The target is a MarR family transcriptional regulator from Gammaproteobacteria.

Target sequence: MTDISAIETIRLLAHAVKKRLALQLEVEALGLVPMQVRLMKIIHRRSPCTALDIASFMQRDKAQITRLISGLLEQGLIEKHPNPKDKRSHFLLLTPEGDRIQESLSKLIGQAEQSMLEGIAKKDMQSFFTVTQKMLKNLEKDQ

Starting nanobody, numbered sequentially rather than by an antibody scheme: QVQLVESGGGLVQPGRSLRLSCAASGYTISGKVMAWYRQAPGKQRELVASISGVGRARYADSVKGRFTISRDNGKNTVYLQMNSLKPEDTAVYYCNVALGPYWGQGTQVTVSS

Structure prediction before any mutation:
Amino acid sequence: MTDISAIETIRLLAHAVKKRLALQLEVEALGLVPMQVRLMKIIHRRSPCTALDIASFMQRDKAQITRLISGLLEQGLIEKHPNPKDKRSHFLLLTPEGDRIQESLSKLIGQAEQSMLEGIAKKDMQSFFTVTQKMLKNLEKDQ
Amino acid sequence: QVQLVESGGGLVQPGRSLRLSCAASGYTISGKVMAWYRQAPGKQRELVASISGVGRARYADSVKGRFTISRDNGKNTVYLQMNSLKPEDTAVYYCNVALGPYWGQGTQVTVSS
């Protein structure tokens, strides 16, 4: 029997999740990439927030986040609002269409997750979250 | 209450053109991402074209250069101009808001010599 490494297991699972989501025709209608879907969820959950806040939350460089935000702006899914505390930055909010799209995508992602977790005991899921959180902390020690 | 009515389909010879219309009622299409889909017999429904609330269009590779999606927010209507039609474009065509649950009956397009 071949041992399975933690890194390869993570890669296999991430690929399977991405493949399931990519087969959904509704996402293709928007021309969004997975990172933009994550951005919309963050804006929904943490509004009001700035591009710098998002870059911090995602641990990504601001230039990358700004480029992804530009794509969402061009599609009318998010909008900028003045930041009264700092006129050089803007708050980002979902437009009404952005809200609708984010809610629909969240439902689709939830259905895929429900399918993936079918037959897995709550105890096993608690262990999964605990173990993966420890893995994340171990990786952060070397920063 | 929400209705999407597709029209403009028909039987045409290869190389001809058709213009499909999608009239919405019960809600406003302004600002929404709208799309055309098609389904041939025995095939899965596929995306044909989409248009964002700000007017940015996207197309499936199979129709790029031949089809044009447009919108008229004042008439609450989305259009699909289909030029240089081929037999493989034969399908029932549907419109919808992206990720929307509301489906009309569609309009049949048949391209046959």

All structures and binding effects here are computed, not measured.

## Trial 1: S52I/L99F

The binder's Ser52, in CDR2, rests against target Gln75, while Leu99, in CDR3, meets the helical residues Ile101, Ser104 and Leu105. Once the S52I/L99F variant is considered, binding is expected to fall sharply relative to the starting design.

Ile52 keeps Gln75, and Phe99 adds Glu26, Leu30 and a backbone hydrogen bond to Arg100. However, binder Val33 loses its backbone bond to Glu97, and binder Val97 leaves Arg100. The added bulk may shift the nanobody, though neither edit can be singled out.

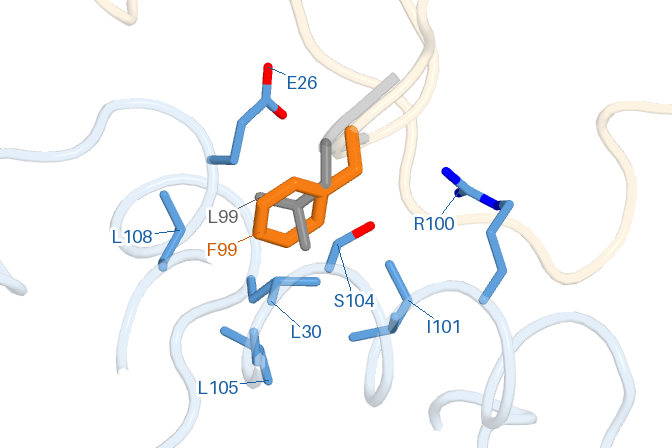
L99F near target Ile101, Ser104 and Leu105, with the old side chain gray, the new one orange and target residues blue. Throughout, dashed lines are the polar contacts of just the one model drawn; the description keeps to bonds found in a majority of the models.

## Trial 2: A98L

Ala98, in the binder's CDR3, makes a backbone hydrogen bond to target Arg100. With A98L installed, the nanobody is predicted to be an inferior binder.

Leu98 keeps that bond and reaches Glu26, Ala29 and Leu30, but binder Ser52 loses Gln75. Leucine may be too long to fit without disturbing CDR2's position.

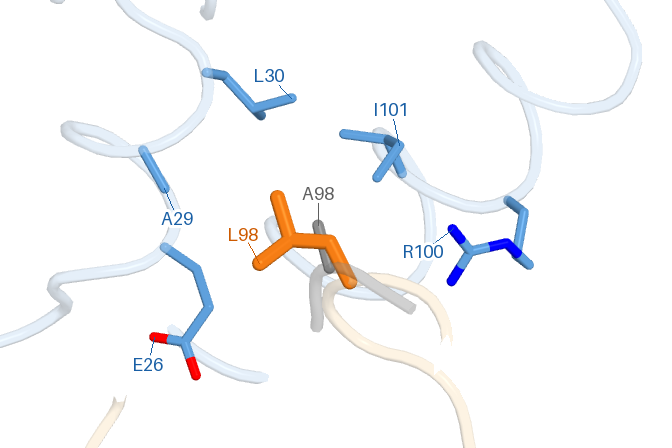
A98L beside target Glu26, Ala29, Leu30 and Arg100.

## Trial 3: V54T/A98V

Binder Val54, in CDR2, touches target Gln75, and Ala98 offers only its backbone bond to Arg100. A quick computed pass on V54T/A98V suggests it helps binding, and this becomes the current lead.

Thr54, similar in shape to valine but carrying a hydroxyl, hydrogen-bonds to the backbone of Glu74. Val98 keeps the Arg100 bond and nestles against Glu26, Ala29 and Leu30, while framework Tyr37 gains target Leu25. The new bond, the compact hydrophobic filling or both could be responsible.

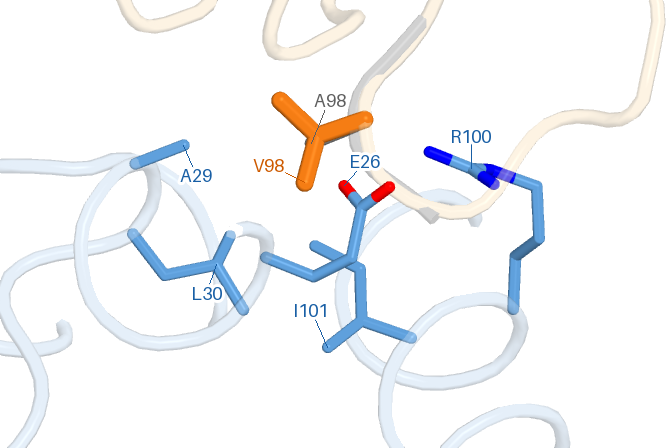
A98V beside target Glu26, Ala29 and Leu30.

## Trial 4: K32R/V98L

Binder Lys32, in CDR1, lies against target Glu97, and Val98 contacts Glu26, Ala29, Leu30 and Arg100. The predicted outcome of K32R/V98L for target engagement is a large loss.

Arg32 retains Glu97 but brings its positive charge near Arg100, and Leu98 loses Ala29. Repulsion and a poorer fit are both plausible, and the latter agrees with trial 2.

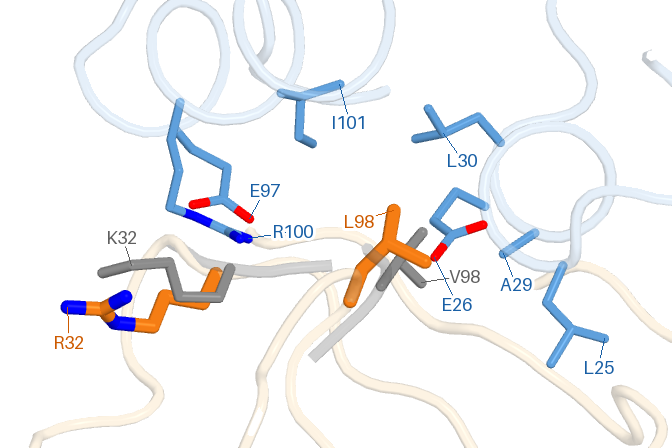
K32R and V98L with target Ala29, Leu30, Glu97 and Arg100.

## Trial 5: G31T

The binder's Gly31, in CDR1, only grazes target Glu97. With G31T, binding is expected to drop far below that of the current lead.

Thr31 makes no consistent target contact, so the contacts don't explain this. Glycine may permit a loop conformation that a branched residue resists.

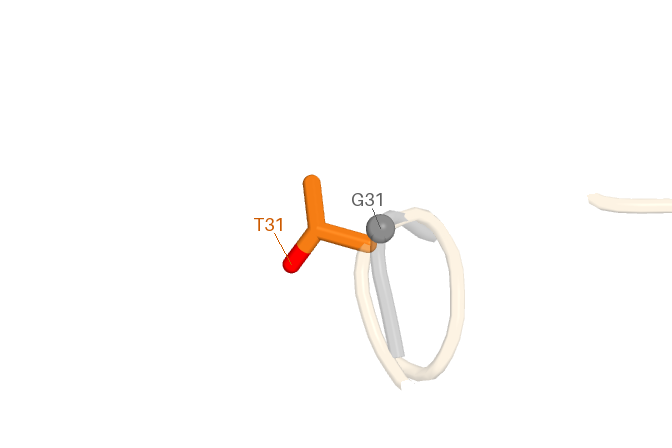
G31T, with the old binder laid onto the new pose and no target residue close enough to draw.

## Trial 6: L99F

In the current lead, binder Leu99 touches target Glu26, Ile101, Ser104 and Leu105. With L99F installed, the model predicts a superior binder, and the edit joins V54T/A98V in the current lead.

Phe99 trades Ile101 for Leu108, and binder Val33 now leans on Glu97. The flat ring probably covers the leucine-rich helix face better. The same edit appeared in trial 1, so that loss may reflect Ile52 or the different residues then at 54 and 98.

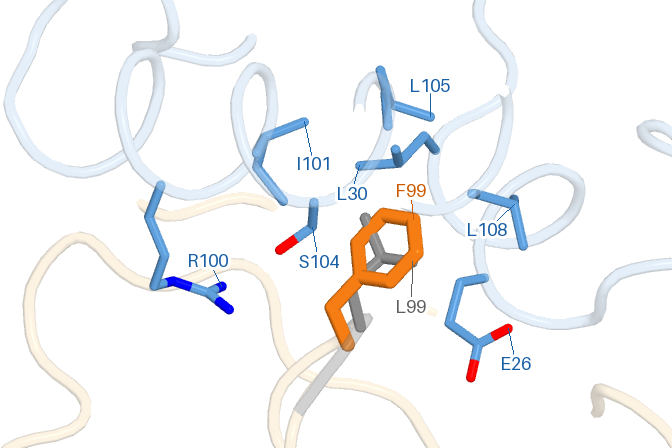
L99F among target Glu26, Ser104, Leu105 and Leu108.

## Trial 7: K32S/F99W

Binder Lys32 contacts target Glu97, and Phe99 spans Glu26, Ser104, Leu105 and Leu108. On a quick pass, K32S/F99W seems to hurt predicted binding.

Ser32 hardly reaches Glu97. Trp99 picks up Val27, Leu30 and Ile101 but gives up Leu108, and binder Arg56 sits less snugly against Glu74. Either the shortened residue 32 or the oversized ring could be the cost.

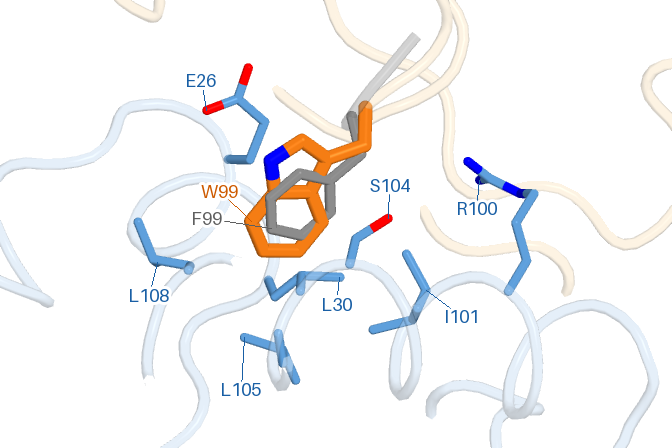
F99W near target Leu30, Ile101, Leu105 and Leu108.

## Trial 8: S52H/F99Y

Binder Ser52 sits by target Gln75, and Phe99 lies between Glu26 and the helix bearing Leu108. The modelled outcome of S52H/F99Y is a steep loss of engagement.

His52 adds Leu30, Tyr99 swaps Leu108 for Ile101, and binder Val98 loses Ala29. Histidine may crowd its site, or tyrosine's hydroxyl may be unwelcome beside the leucines.

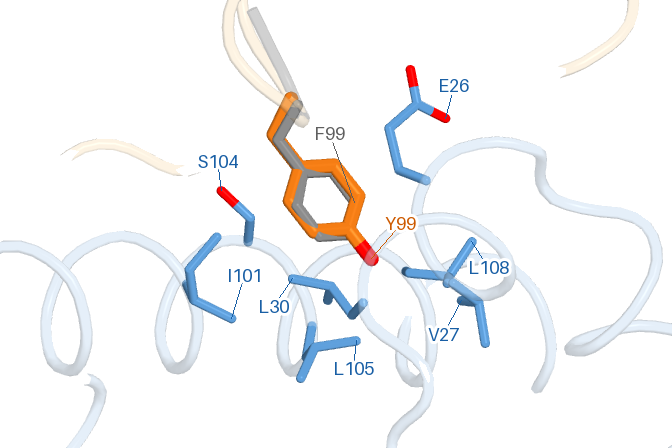
F99Y near target Glu26, Ile101, Leu105 and Leu108.

## Trial 9: G31P/T54I

Binder Gly31 skims target Glu97, while Thr54 touches Glu74 and Gln75 and bonds to the Glu74 backbone. Once G31P/T54I is considered, binding is expected to decrease relative to the current lead.

Ile54 keeps only a nonbonded contact with Glu74, although binder Ser52 picks up a bond to that backbone. Pro31 remains marginal, but binder Lys32 moves near Arg100 and Val33 loosens against Glu97. Losing the threonine hydroxyl or stiffening CDR1 could each account for it.

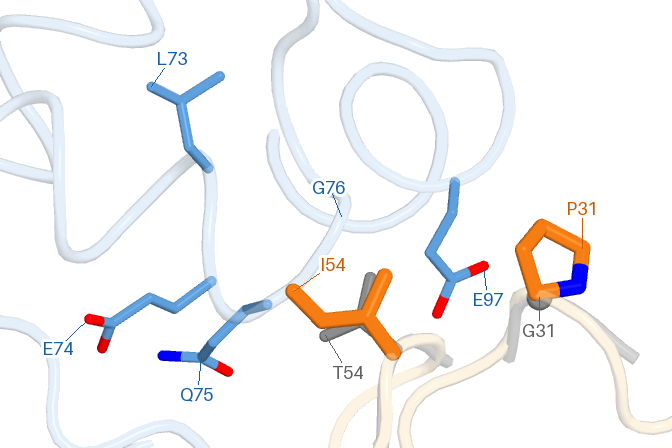
G31P and T54I with target Glu74, Gln75 and Glu97.

## Trial 10: K32N/R58T

Binder Lys32 meets target Glu97, and Arg58, in CDR2, lies over the target's own Gly31, a loop residue. With K32N/R58T installed, the nanobody is predicted to be a much weaker binder.

Asn32 still touches Glu97, but binder Val33 loosens there, and Thr58 only brushes Ala29. Both edits shorten a side chain and remove a positive charge near acidic target residues, so reach or charge may matter.

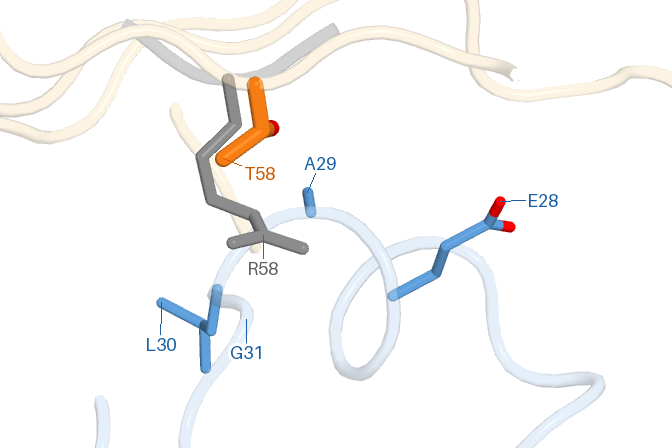
R58T near target Glu28, Ala29 and Gly31.

## Trial 11: K32R/F99L

Binder Lys32 rests on target Glu97, and Phe99 extends to Leu108. A quick pass on K32R/F99L points to weaker predicted binding.

Arg32 forms a salt bridge with Glu97 but again approaches Arg100, so attraction may be offset by repulsion. Leu99 exchanges Leu108 for Ile101, and binder Val33 eases off Glu97. That reverses trial 6 and could explain the loss by itself.

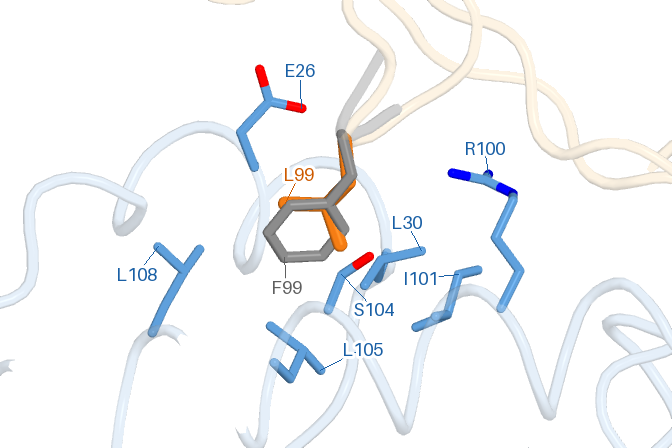
F99L among target Ile101, Ser104, Leu105 and Leu108.

## Trial 12: K32Y

The binder's Lys32 has target Glu97 as its partner. The computed outcome of K32Y for engagement is a loss.

Tyr32 touches both Glu97 and Arg100, yet the broader contact doesn't pay. Lysine probably supplies a useful positive charge near the glutamate, and it may clear Arg100 more easily than arginine does.

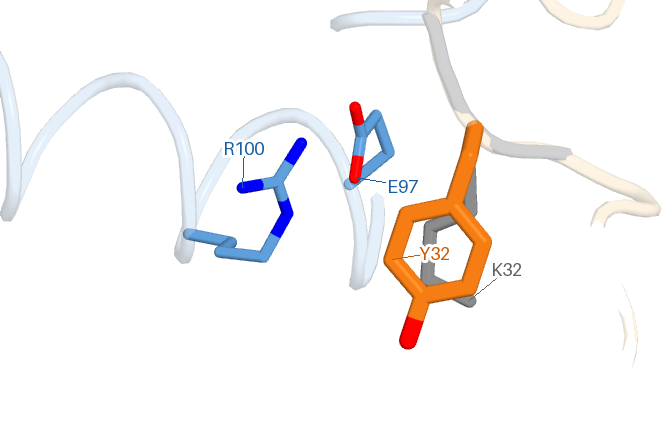
K32Y beside target Glu97 and Arg100.

## Trial 13: F99I

Binder Phe99 covers target Glu26, Ser104, Leu105 and Leu108. For the F99I variant, binding is expected to decrease greatly relative to the current lead.

Ile99 gains a backbone bond to Arg100 but misses Leu108, and binder Val33 sits less closely on Glu97. Hydrophobicity alone seems insufficient: a shorter side chain, branched next to the backbone, probably cannot cover what the ring does.

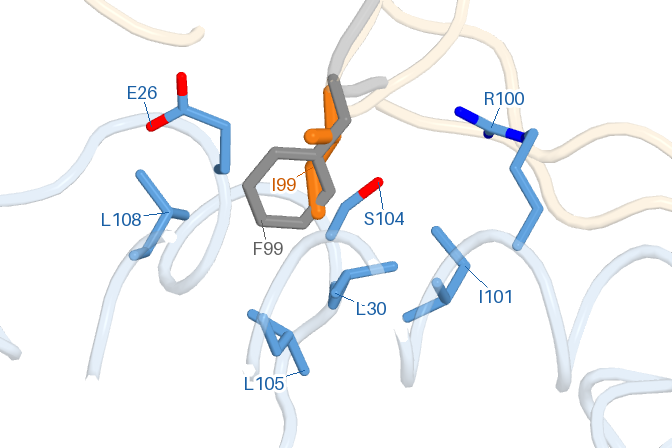
F99I near target Arg100, Ser104, Leu105 and Leu108.

## Trial 14: R58K

Binder Arg58 lies against target Gly31. With R58K installed, the model expects a roughly equivalent binder, and the current lead keeps arginine.

Lys58 makes the same contact. A long, positively charged side chain appears sufficient, with no evident need for arginine's guanidinium group.

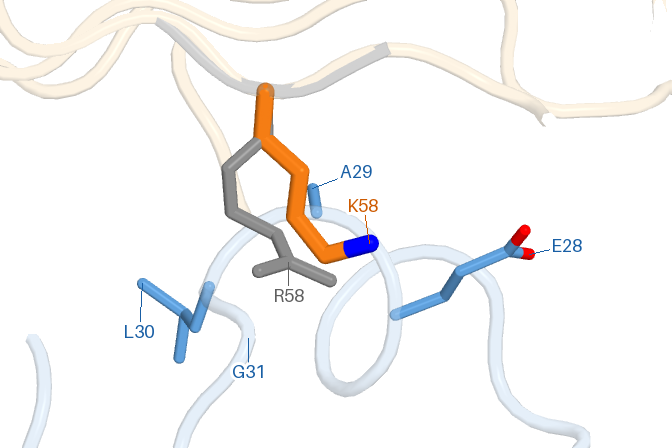
R58K near target Glu28, Ala29 and Gly31.

## Trial 15: S52N/F99M

Binder Ser52 touches target Gln75, and Phe99 sits against Glu26, Ser104, Leu105 and Leu108. A quick computed pass suggests S52N/F99M hurts binding badly.

Asn52 retains Gln75, while binder Thr54 loosens against Glu74. Met99 keeps all the ring's partners and adds Ile101, so reaching Leu108 is no guarantee. Flexible methionine may fit less firmly, or position 52 may lack room: every enlargement there accompanies a large predicted loss, though always with a change at 99.

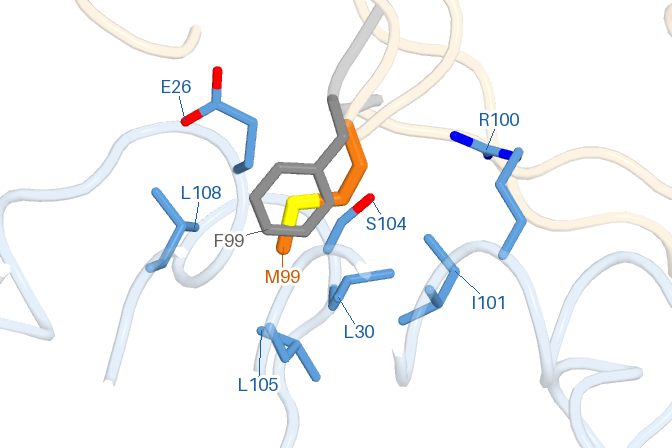
F99M among target Glu26, Ile101, Leu105 and Leu108.

## Trial 16: S50I

Binder Ser50, in CDR2, touches target Ala29 and hydrogen-bonds to its backbone. The predicted outcome of S50I for engagement is a heavy loss.

Ile50 still touches Ala29 but cannot make the bond. Binder Val98 loses Ala29, and Thr54 slackens against Glu74. Isoleucine likely leaves a backbone polar group unpaired while pushing neighboring contacts apart.

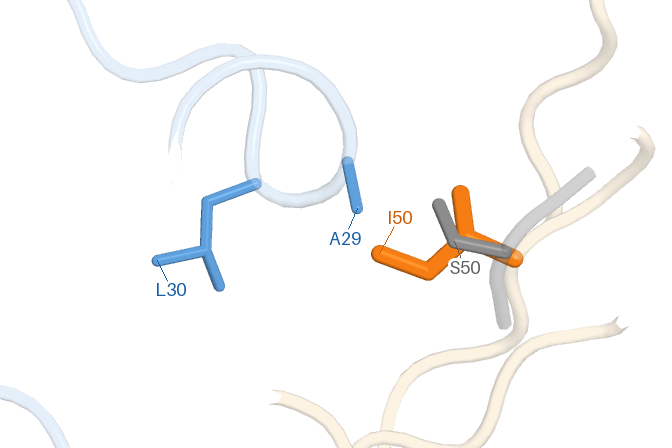
S50I beside target Ala29 and Leu30.

## What the predictions favor

The best design is the one from trial 6, carrying V54T/A98V/L99F. It is predicted to bind far better than the start, with a confidently modelled interface.

Final sequence: QVQLVESGGGLVQPGRSLRLSCAASGYTISGKVMAWYRQAPGKQRELVASISGTGRARYADSVKGRFTISRDNGKNTVYLQMNSLKPEDTAVYYCNVVFGPYWGQGTQVTVSS

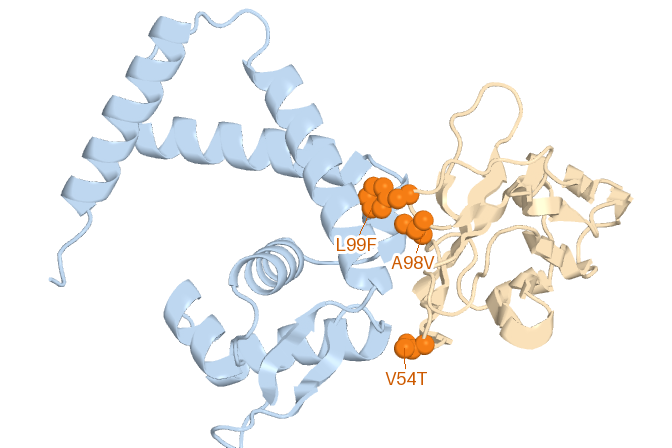
The whole final complex, with the target pale blue, the binder pale orange and the changed side chains as orange spheres.

In CDR3, the predictions favor phenylalanine at 99, against target Glu26, Ser104, Leu105 and Leu108. They favor compact valine at 98, against Glu26, Ala29 and Leu30, with its backbone bonded to Arg100, although valine's benefit is never separated from that of Thr54.

In CDR2, they favor small hydroxyl residues: Ser50 bonded to the Ala29 backbone, Ser52 beside Gln75 and Thr54 bonded to the Glu74 backbone. Binder Arg56 supplies a salt bridge to Glu74, and either arginine or lysine serves at 58.

In CDR1, they favor keeping Gly31, with Lys32 and Val33 against target Glu97. Framework Tyr37 and Arg45 meet target Leu25, and Leu47 meets Glu28 and Ala29, but these positions, like 33 and 56, go untested.

The modelled results argue against leucine at 98, isoleucine at 50 or 99, and replacing binder Gly31 or Lys32. More tentatively, they discourage bulk at 52 and arginine close to target Arg100. Extra contacts from a larger side chain often come with weaker predicted binding, so this target seems to reward a close fit that preserves the neighboring contacts.